Shaping a nanobody against a LuxR family regulator

The surface this nanobody covers is a loop and the helix that follows it, both rich in acidic residues, together with the nearby C-terminal tail. It belongs to a regulatory LuxR family protein from Sedimentibacter, and the sequence used may be a single domain. All the structures and outcomes here are computed, and none comes from a measurement.

Target sequence: MFDKLKKILIPDKNNSEEVDEGQITGMREPDIDSERLERVSRLTPREYQLYLLLLEGYSLRECADRLNVKYPTANTHMTSMYKKLEIKTRAELIIKYRDIRNH

Starting nanobody: QVQLQESGGGLVQPGGSLRLSCAASGSTISSYTMGWYRQAPGKQRELVAAINSRGITIYADSVKGRFTISRDNAKNTVYLQMNSLKPEDTAVYYCTAIDFRRREQYWGQGTQVTVSS

Numbering runs sequentially along each chain, with no antibody scheme. At the outset, the nanobody's CDR3 lies along the target loop around P30 and reaches the start of the helix, while CDR2 sits farther along, near target L37 and S41, and extends to the tail. Each candidate carries substitutions in the nanobody and is compared with the parent sequence, the best design up to that point.

1. I98A shortens a CDR3 side chain that rests on target P30. Predicted binding is stronger. The alanine only grazes target P30 and S34, but nanobody T33 now meets target S34 and L37, and nanobody I58 reaches target D99, while N52 of the nanobody loses its packing on target S41. Removing bulk may let the helix settle closer to CDR1. This becomes the parent sequence.

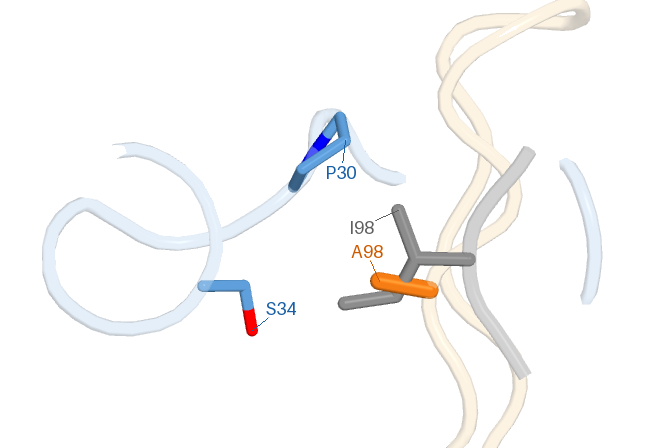
I98A beside target P30 and S34, with the old side chain gray, the new one orange and target residues blue. Only one of the repeated predictions is pictured each time, with dashes for its possible hydrogen bonds; the text goes by what most predictions agree on, which may be fewer bonds.

2. T33V swaps a hydroxyl for a methyl group in CDR1, where threonine lies against target S34 and L37. The substitution is predicted to be harmful. Valine keeps the same partners, and nanobody I56 loses touch with target I100, but the contacts offer no clear explanation.

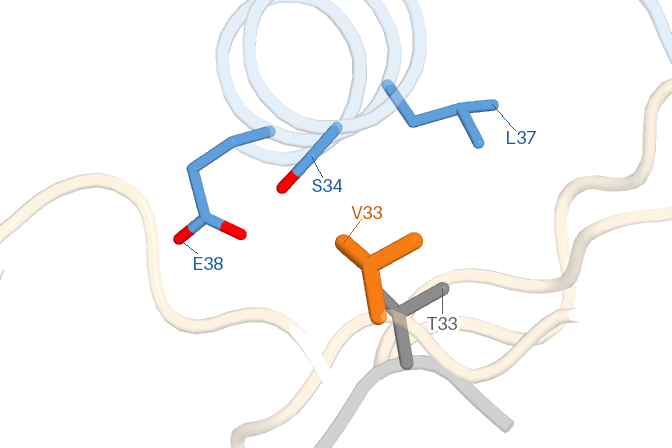
T33V with target S34, L37 and E38.

3. T57I/F100P alters a CDR2 threonine that skims target L37 and the tail, and a CDR3 phenylalanine spread over target P30, S34, E35 and E38. Predicted binding is much weaker, and no reliable complex emerges. Proline cannot cover the same area as the ring and constrains the backbone, a plausible cause, though T57I may contribute.

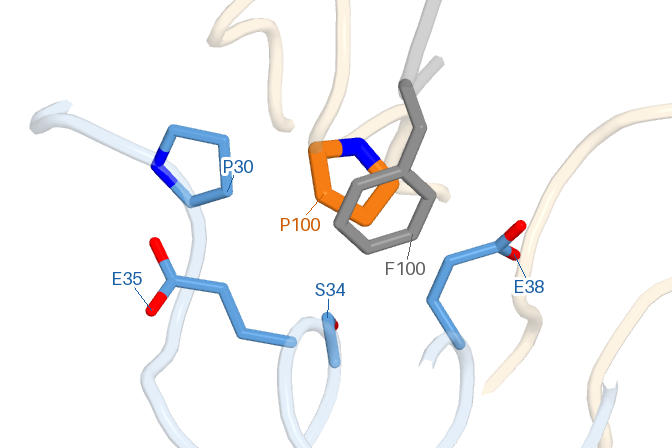
F100P with target P30, S34, E35 and E38.

4. I58K puts a charge in CDR2, where isoleucine nestles against target L37, D99 and I100. Predicted binding is far weaker, with no trustworthy placement of the nanobody. Despite the nearby aspartate, the site probably needs a nonpolar group between the target's leucine and isoleucine, where burying a charge would be costly.

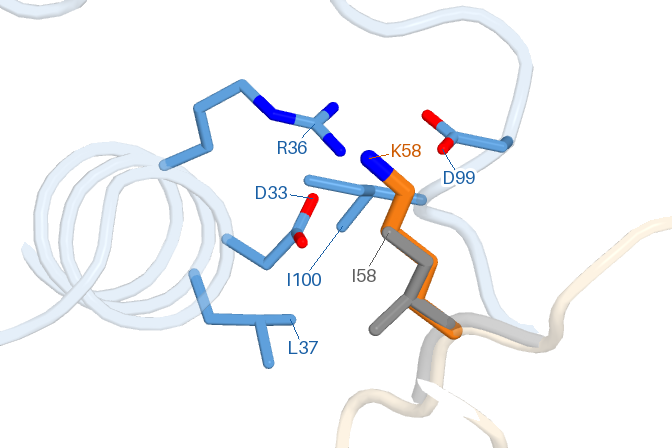
I58K laid onto the parent's pose, near target D33, L37, D99 and I100.

5. R103Q/E104Q neutralizes neighbouring CDR3 charges. The arginine forms salt bridges with target E29 and E35 and lies on target P30, while the glutamate touches target G26. The pair is predicted to be very harmful, leaving the binding mode uncertain. Losing the salt bridges is the likelier cause, although the substitutions are not tested separately.

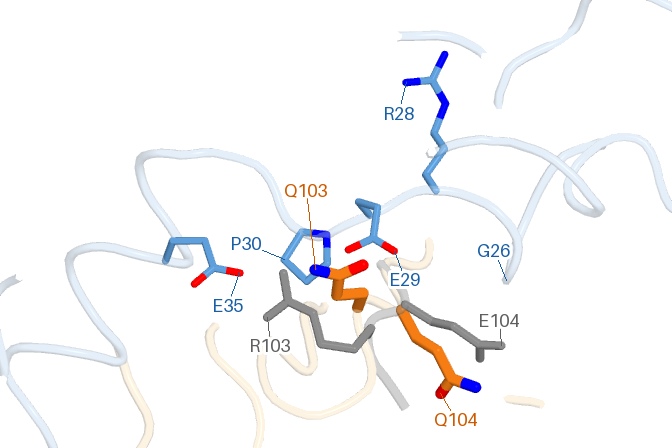
R103Q/E104Q laid onto the parent's pose, near target G26, E29, P30 and E35.

6. N52M replaces a CDR2 asparagine that sits against target L37 and hydrogen-bonds to its backbone. Predicted binding is much weaker, and the model finds no convincing fit. Methionine is longer and has no amide to donate that bond, so it probably suits neither the space nor the chemistry.

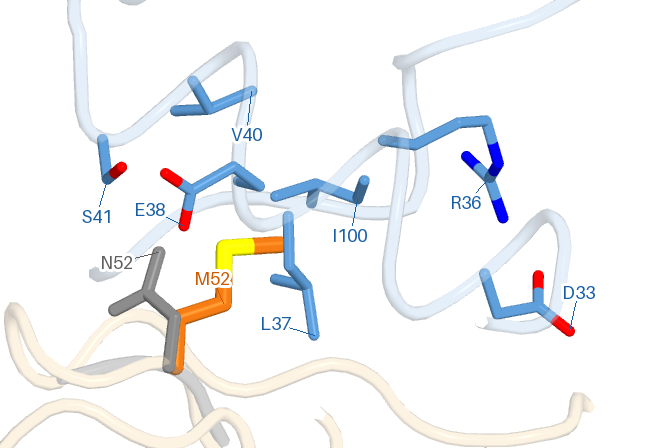
N52M laid onto the parent's pose, near target L37, E38 and S41.

7. T57H/Q105I changes the lightly engaged CDR2 threonine and a CDR3 glutamine. The latter lies on target P30, hydrogen-bonds to both the side chain and backbone of target D31, and pairs its own backbone with that of target R28. Together they are predicted to be very harmful, and no dependable pose results. Isoleucine cannot make the side-chain bonds to target D31, which may matter, but the histidine's share is unknown.

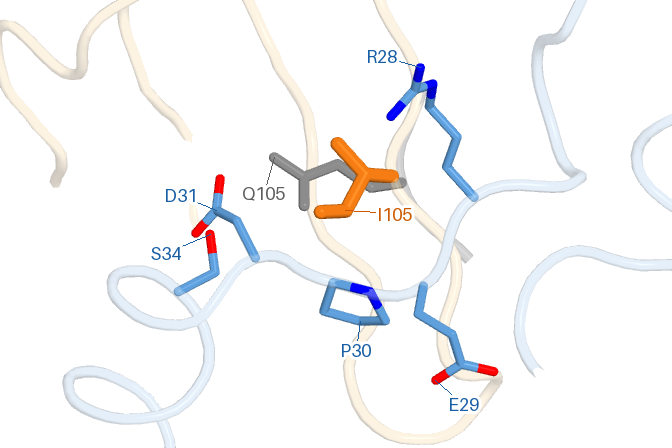
Q105I laid onto the parent's pose, near target R28, P30 and D31.

8. R54Y/Y106V replaces a CDR2 arginine that hydrogen-bonds to the backbone of target S41 and L43, and a CDR3 tyrosine that just brushes target T25 and G26. Predicted binding is far weaker, with the nanobody's position unresolved. A rigid ring may fit poorly where flexible arginine reaches the end of the helix, or the loss of the CDR3 tyrosine may be responsible.

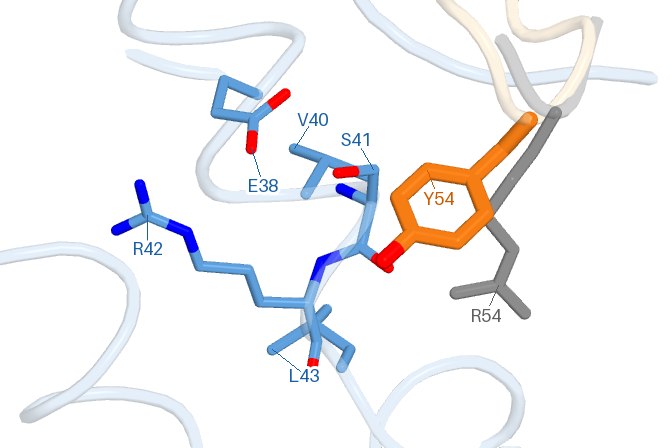
R54Y laid onto the parent's pose, near target S41, R42 and L43.

9. Q105L changes only the glutamine that lies on target P30 and bonds to target R28 and D31. It is predicted to be very harmful, and no credible complex forms. Leucine is similar in size and could in principle keep the backbone pairing with target R28, so the missing amide, and its bonds to target D31, is the likely reason.

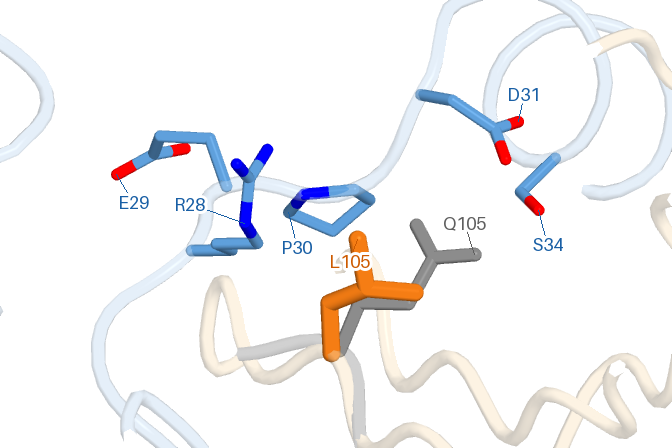
Q105L laid onto the parent's pose, near target R28, P30 and D31.

10. N52V/Q105L makes nonpolar both the asparagine bonded to target L37 and the glutamine bonded to target D31. Predicted binding is much weaker, again without a reliable pose. Q105L does this by itself, so little can be learned about valine at position 52.

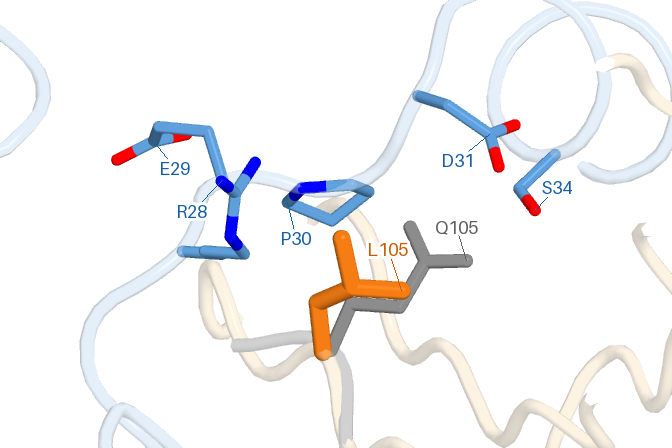
Q105L laid onto the parent's pose, with target R28, E29, P30, D31 and S34.

11. I51T puts a smaller, more polar residue at a CDR2 position that hardly meets target L37. The substitution is predicted to be harmless, with no real gain either. Threonine stays just as peripheral, which probably explains the indifference. The parent sequence keeps its isoleucine.

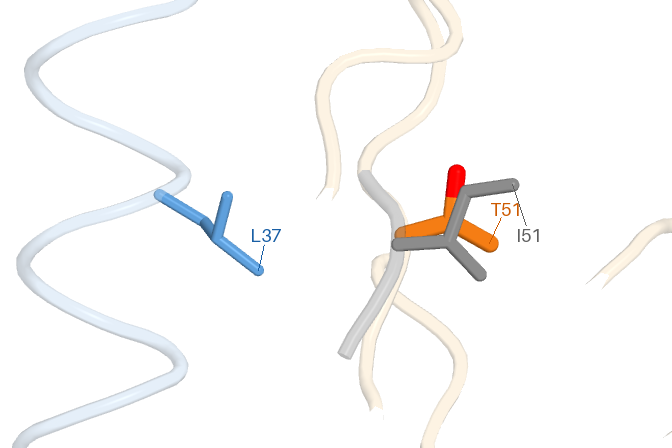
I51T beside target L37.

12. T33V/E104K revisits the threonine on target S34 and L37 and reverses the charge of the glutamate beside target G26. Predicted binding is much stronger. Valine now also reaches target E38, lysine stays against target G26, and nanobody N52 regains target S41. Meanwhile nanobody R54 loses its backbone hydrogen bonds to the target, and nanobody I56 leaves target I100. Since T33V alone was unfavorable, the gain seems to come from E104K or from the combination. Lysine forms no salt bridge, but may suit the generally acidic surroundings better than glutamate. Both substitutions enter the parent sequence.

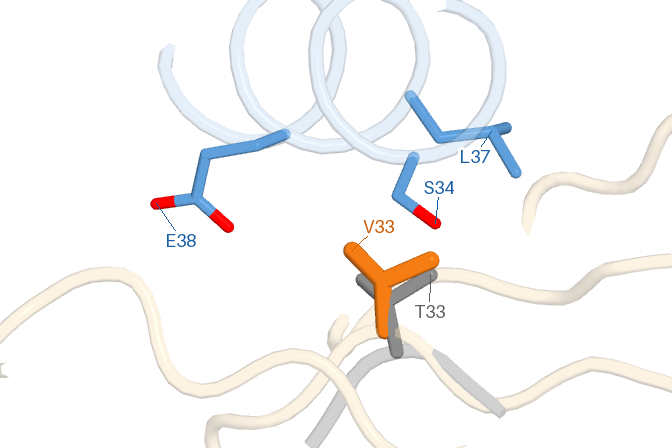
T33V with target S34, L37 and E38.

13. F100G/Q105Y removes the ring covering target P30, S34, E35 and E38, and replaces the glutamine bonded to target R28 and D31. The pair is predicted to be very harmful. The nanobody shifts, glycine makes no lasting contact, and tyrosine rests on target E29 and P30 without the glutamine's hydrogen bonds. Nanobody W107 picks up target M27 and nanobody R54 bonds to target S41 again, but these gains apparently cannot offset the losses in CDR3.

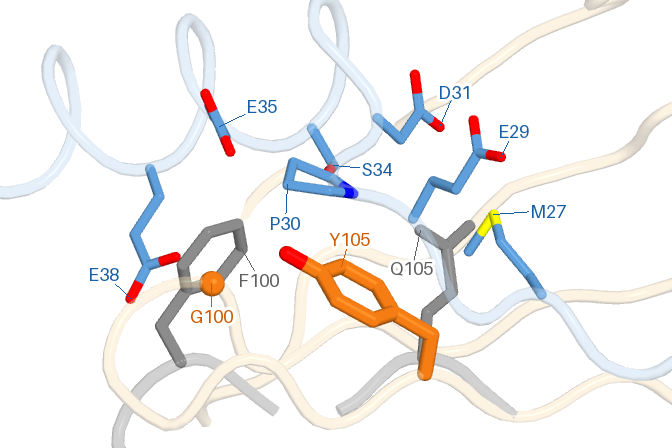
Q105Y/F100G near target E29, P30, D31 and E35, with the old binder laid onto the new pose.

14. I58K is tried on the updated parent sequence, where the isoleucine contacts target D33 as well as L37, D99 and I100. Predicted binding is far weaker, and the complex is poorly defined. Even with aspartates on hand, lysine seems unable to replace the nonpolar packing.

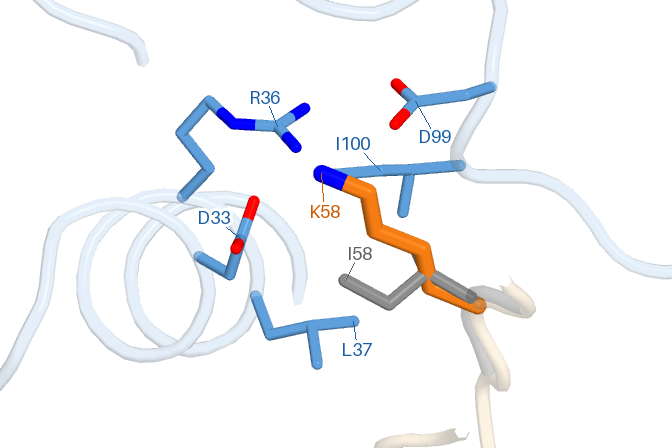
I58K laid onto the parent's pose, near target D33, R36, L37 and I100.

15. T57G strips the side chain from the CDR2 threonine, which in this parent sequence hydrogen-bonds to target N102. The substitution is predicted to be helpful. Glycine only skims target L37, D99 and R101, and nanobody I56 loses its contact with target V40. No added contact accounts for the gain, though a more flexible backbone might ease the fit against the tail. T57G is carried forward.

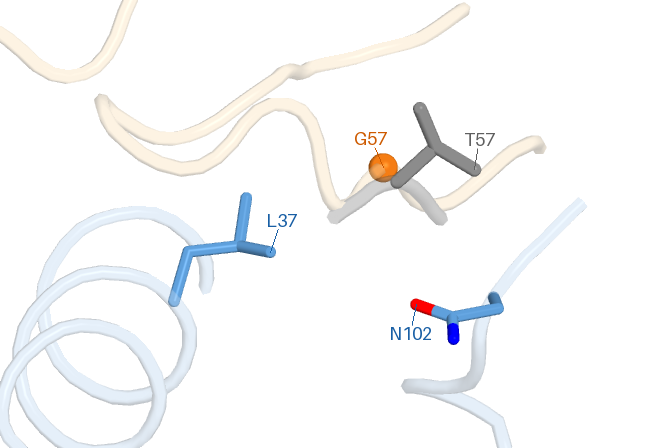
T57G with target L37 and N102.

16. A50P introduces a ring at the start of CDR2, where alanine scarcely reaches target L37. Predicted binding is weaker. Proline does press on that leucine, and nanobody I56 gains target L37 and N102, but the pose moves. Nanobody V33 loses target L37, nanobody R103 loses its salt bridge to target E35, and nanobody Q105 loses its backbone pairing with target R28. The local gain appears to pull the rest of the interface out of register.

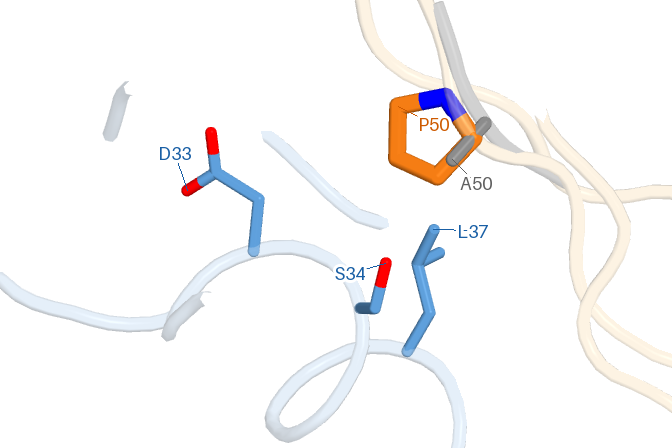
A50P near target D33, S34 and L37, with the old binder laid onto the new pose.

17. I58K now comes with glycine next door, while the isoleucine still lies against target D33, L37, D99 and I100. It is predicted to be very harmful, with no settled pose. Any flexibility from the glycine seems insufficient to accommodate the charge.

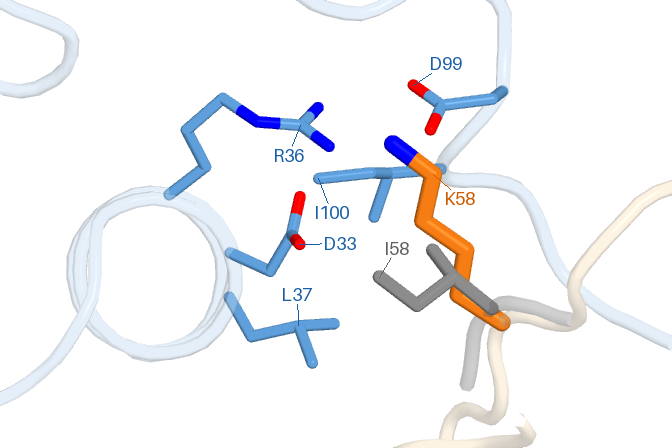
I58K laid onto the parent's pose, near target D33, L37, D99 and I100.

18. N52Y puts an aromatic ring in place of the asparagine tucked against target L37 and S41 and bonded to the leucine's backbone. Predicted binding is much weaker, and the nanobody cannot be placed reliably. Tyrosine has a hydrogen-bond donor, but it probably sits too far out on too large a side chain. As with methionine, the result points to a need for a compact polar residue.

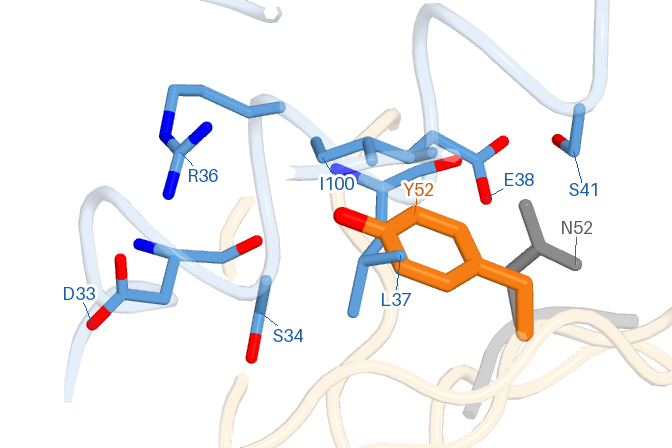
N52Y laid onto the parent's pose, near target S34, L37, E38 and S41.

19. R54N/I58K shortens the arginine, which now simply rests on target S41, and replaces the isoleucine against target D33, L37, D99 and I100. The pair is predicted to be very harmful, yielding no convincing complex. I58K alone is enough for that, so the effect of R54N remains unknown.

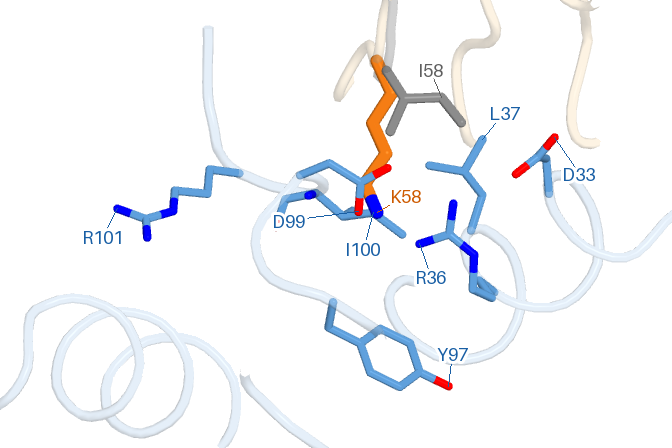
I58K laid onto the parent's pose, near target L37, Y97, D99, I100 and R101.

The best design overall is candidate 15, which carries T33V/T57G/I98A/E104K. Its predicted binding is much stronger than that of the starting nanobody, and its interface is modelled with confidence.

Final nanobody: QVQLQESGGGLVQPGGSLRLSCAASGSTISSYVMGWYRQAPGKQRELVAAINSRGIGIYADSVKGRFTISRDNAKNTVYLQMNSLKPEDTAVYYCTAADFRRRKQYWGQGTQVTVSS

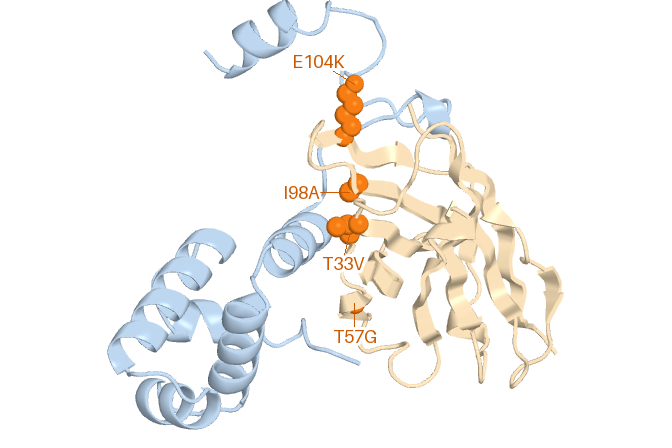
The final complex, with the target pale blue, the nanobody pale orange and side chains that differ from the start shown as orange spheres.

Against this target, the predictions favor a compact nonpolar contact flanked by well-placed polar ones. The clearest preferences are nanobody I58 against target L37 and I100, the small amide of nanobody N52 at the backbone of target L37, and the amide of nanobody Q105 at target D31. The broad ring of nanobody F100 over target P30 and the helix, and the positive charge of nanobody R103 between target E29 and E35, also look worth keeping, though they were only changed alongside other residues. Framework residues Y37 and L47 of the nanobody add untested contacts with target D31 and D33, respectively.

Around these anchors, the predictions favor small residues at nanobody positions 57 and 98, and lysine at 104 together with valine at 33, while position 51 tolerates threonine. They argue against lysine at 58, long or bulky side chains at 52, nonpolar replacements at 105, and proline at 50, where closer local packing comes with the loss of contacts elsewhere.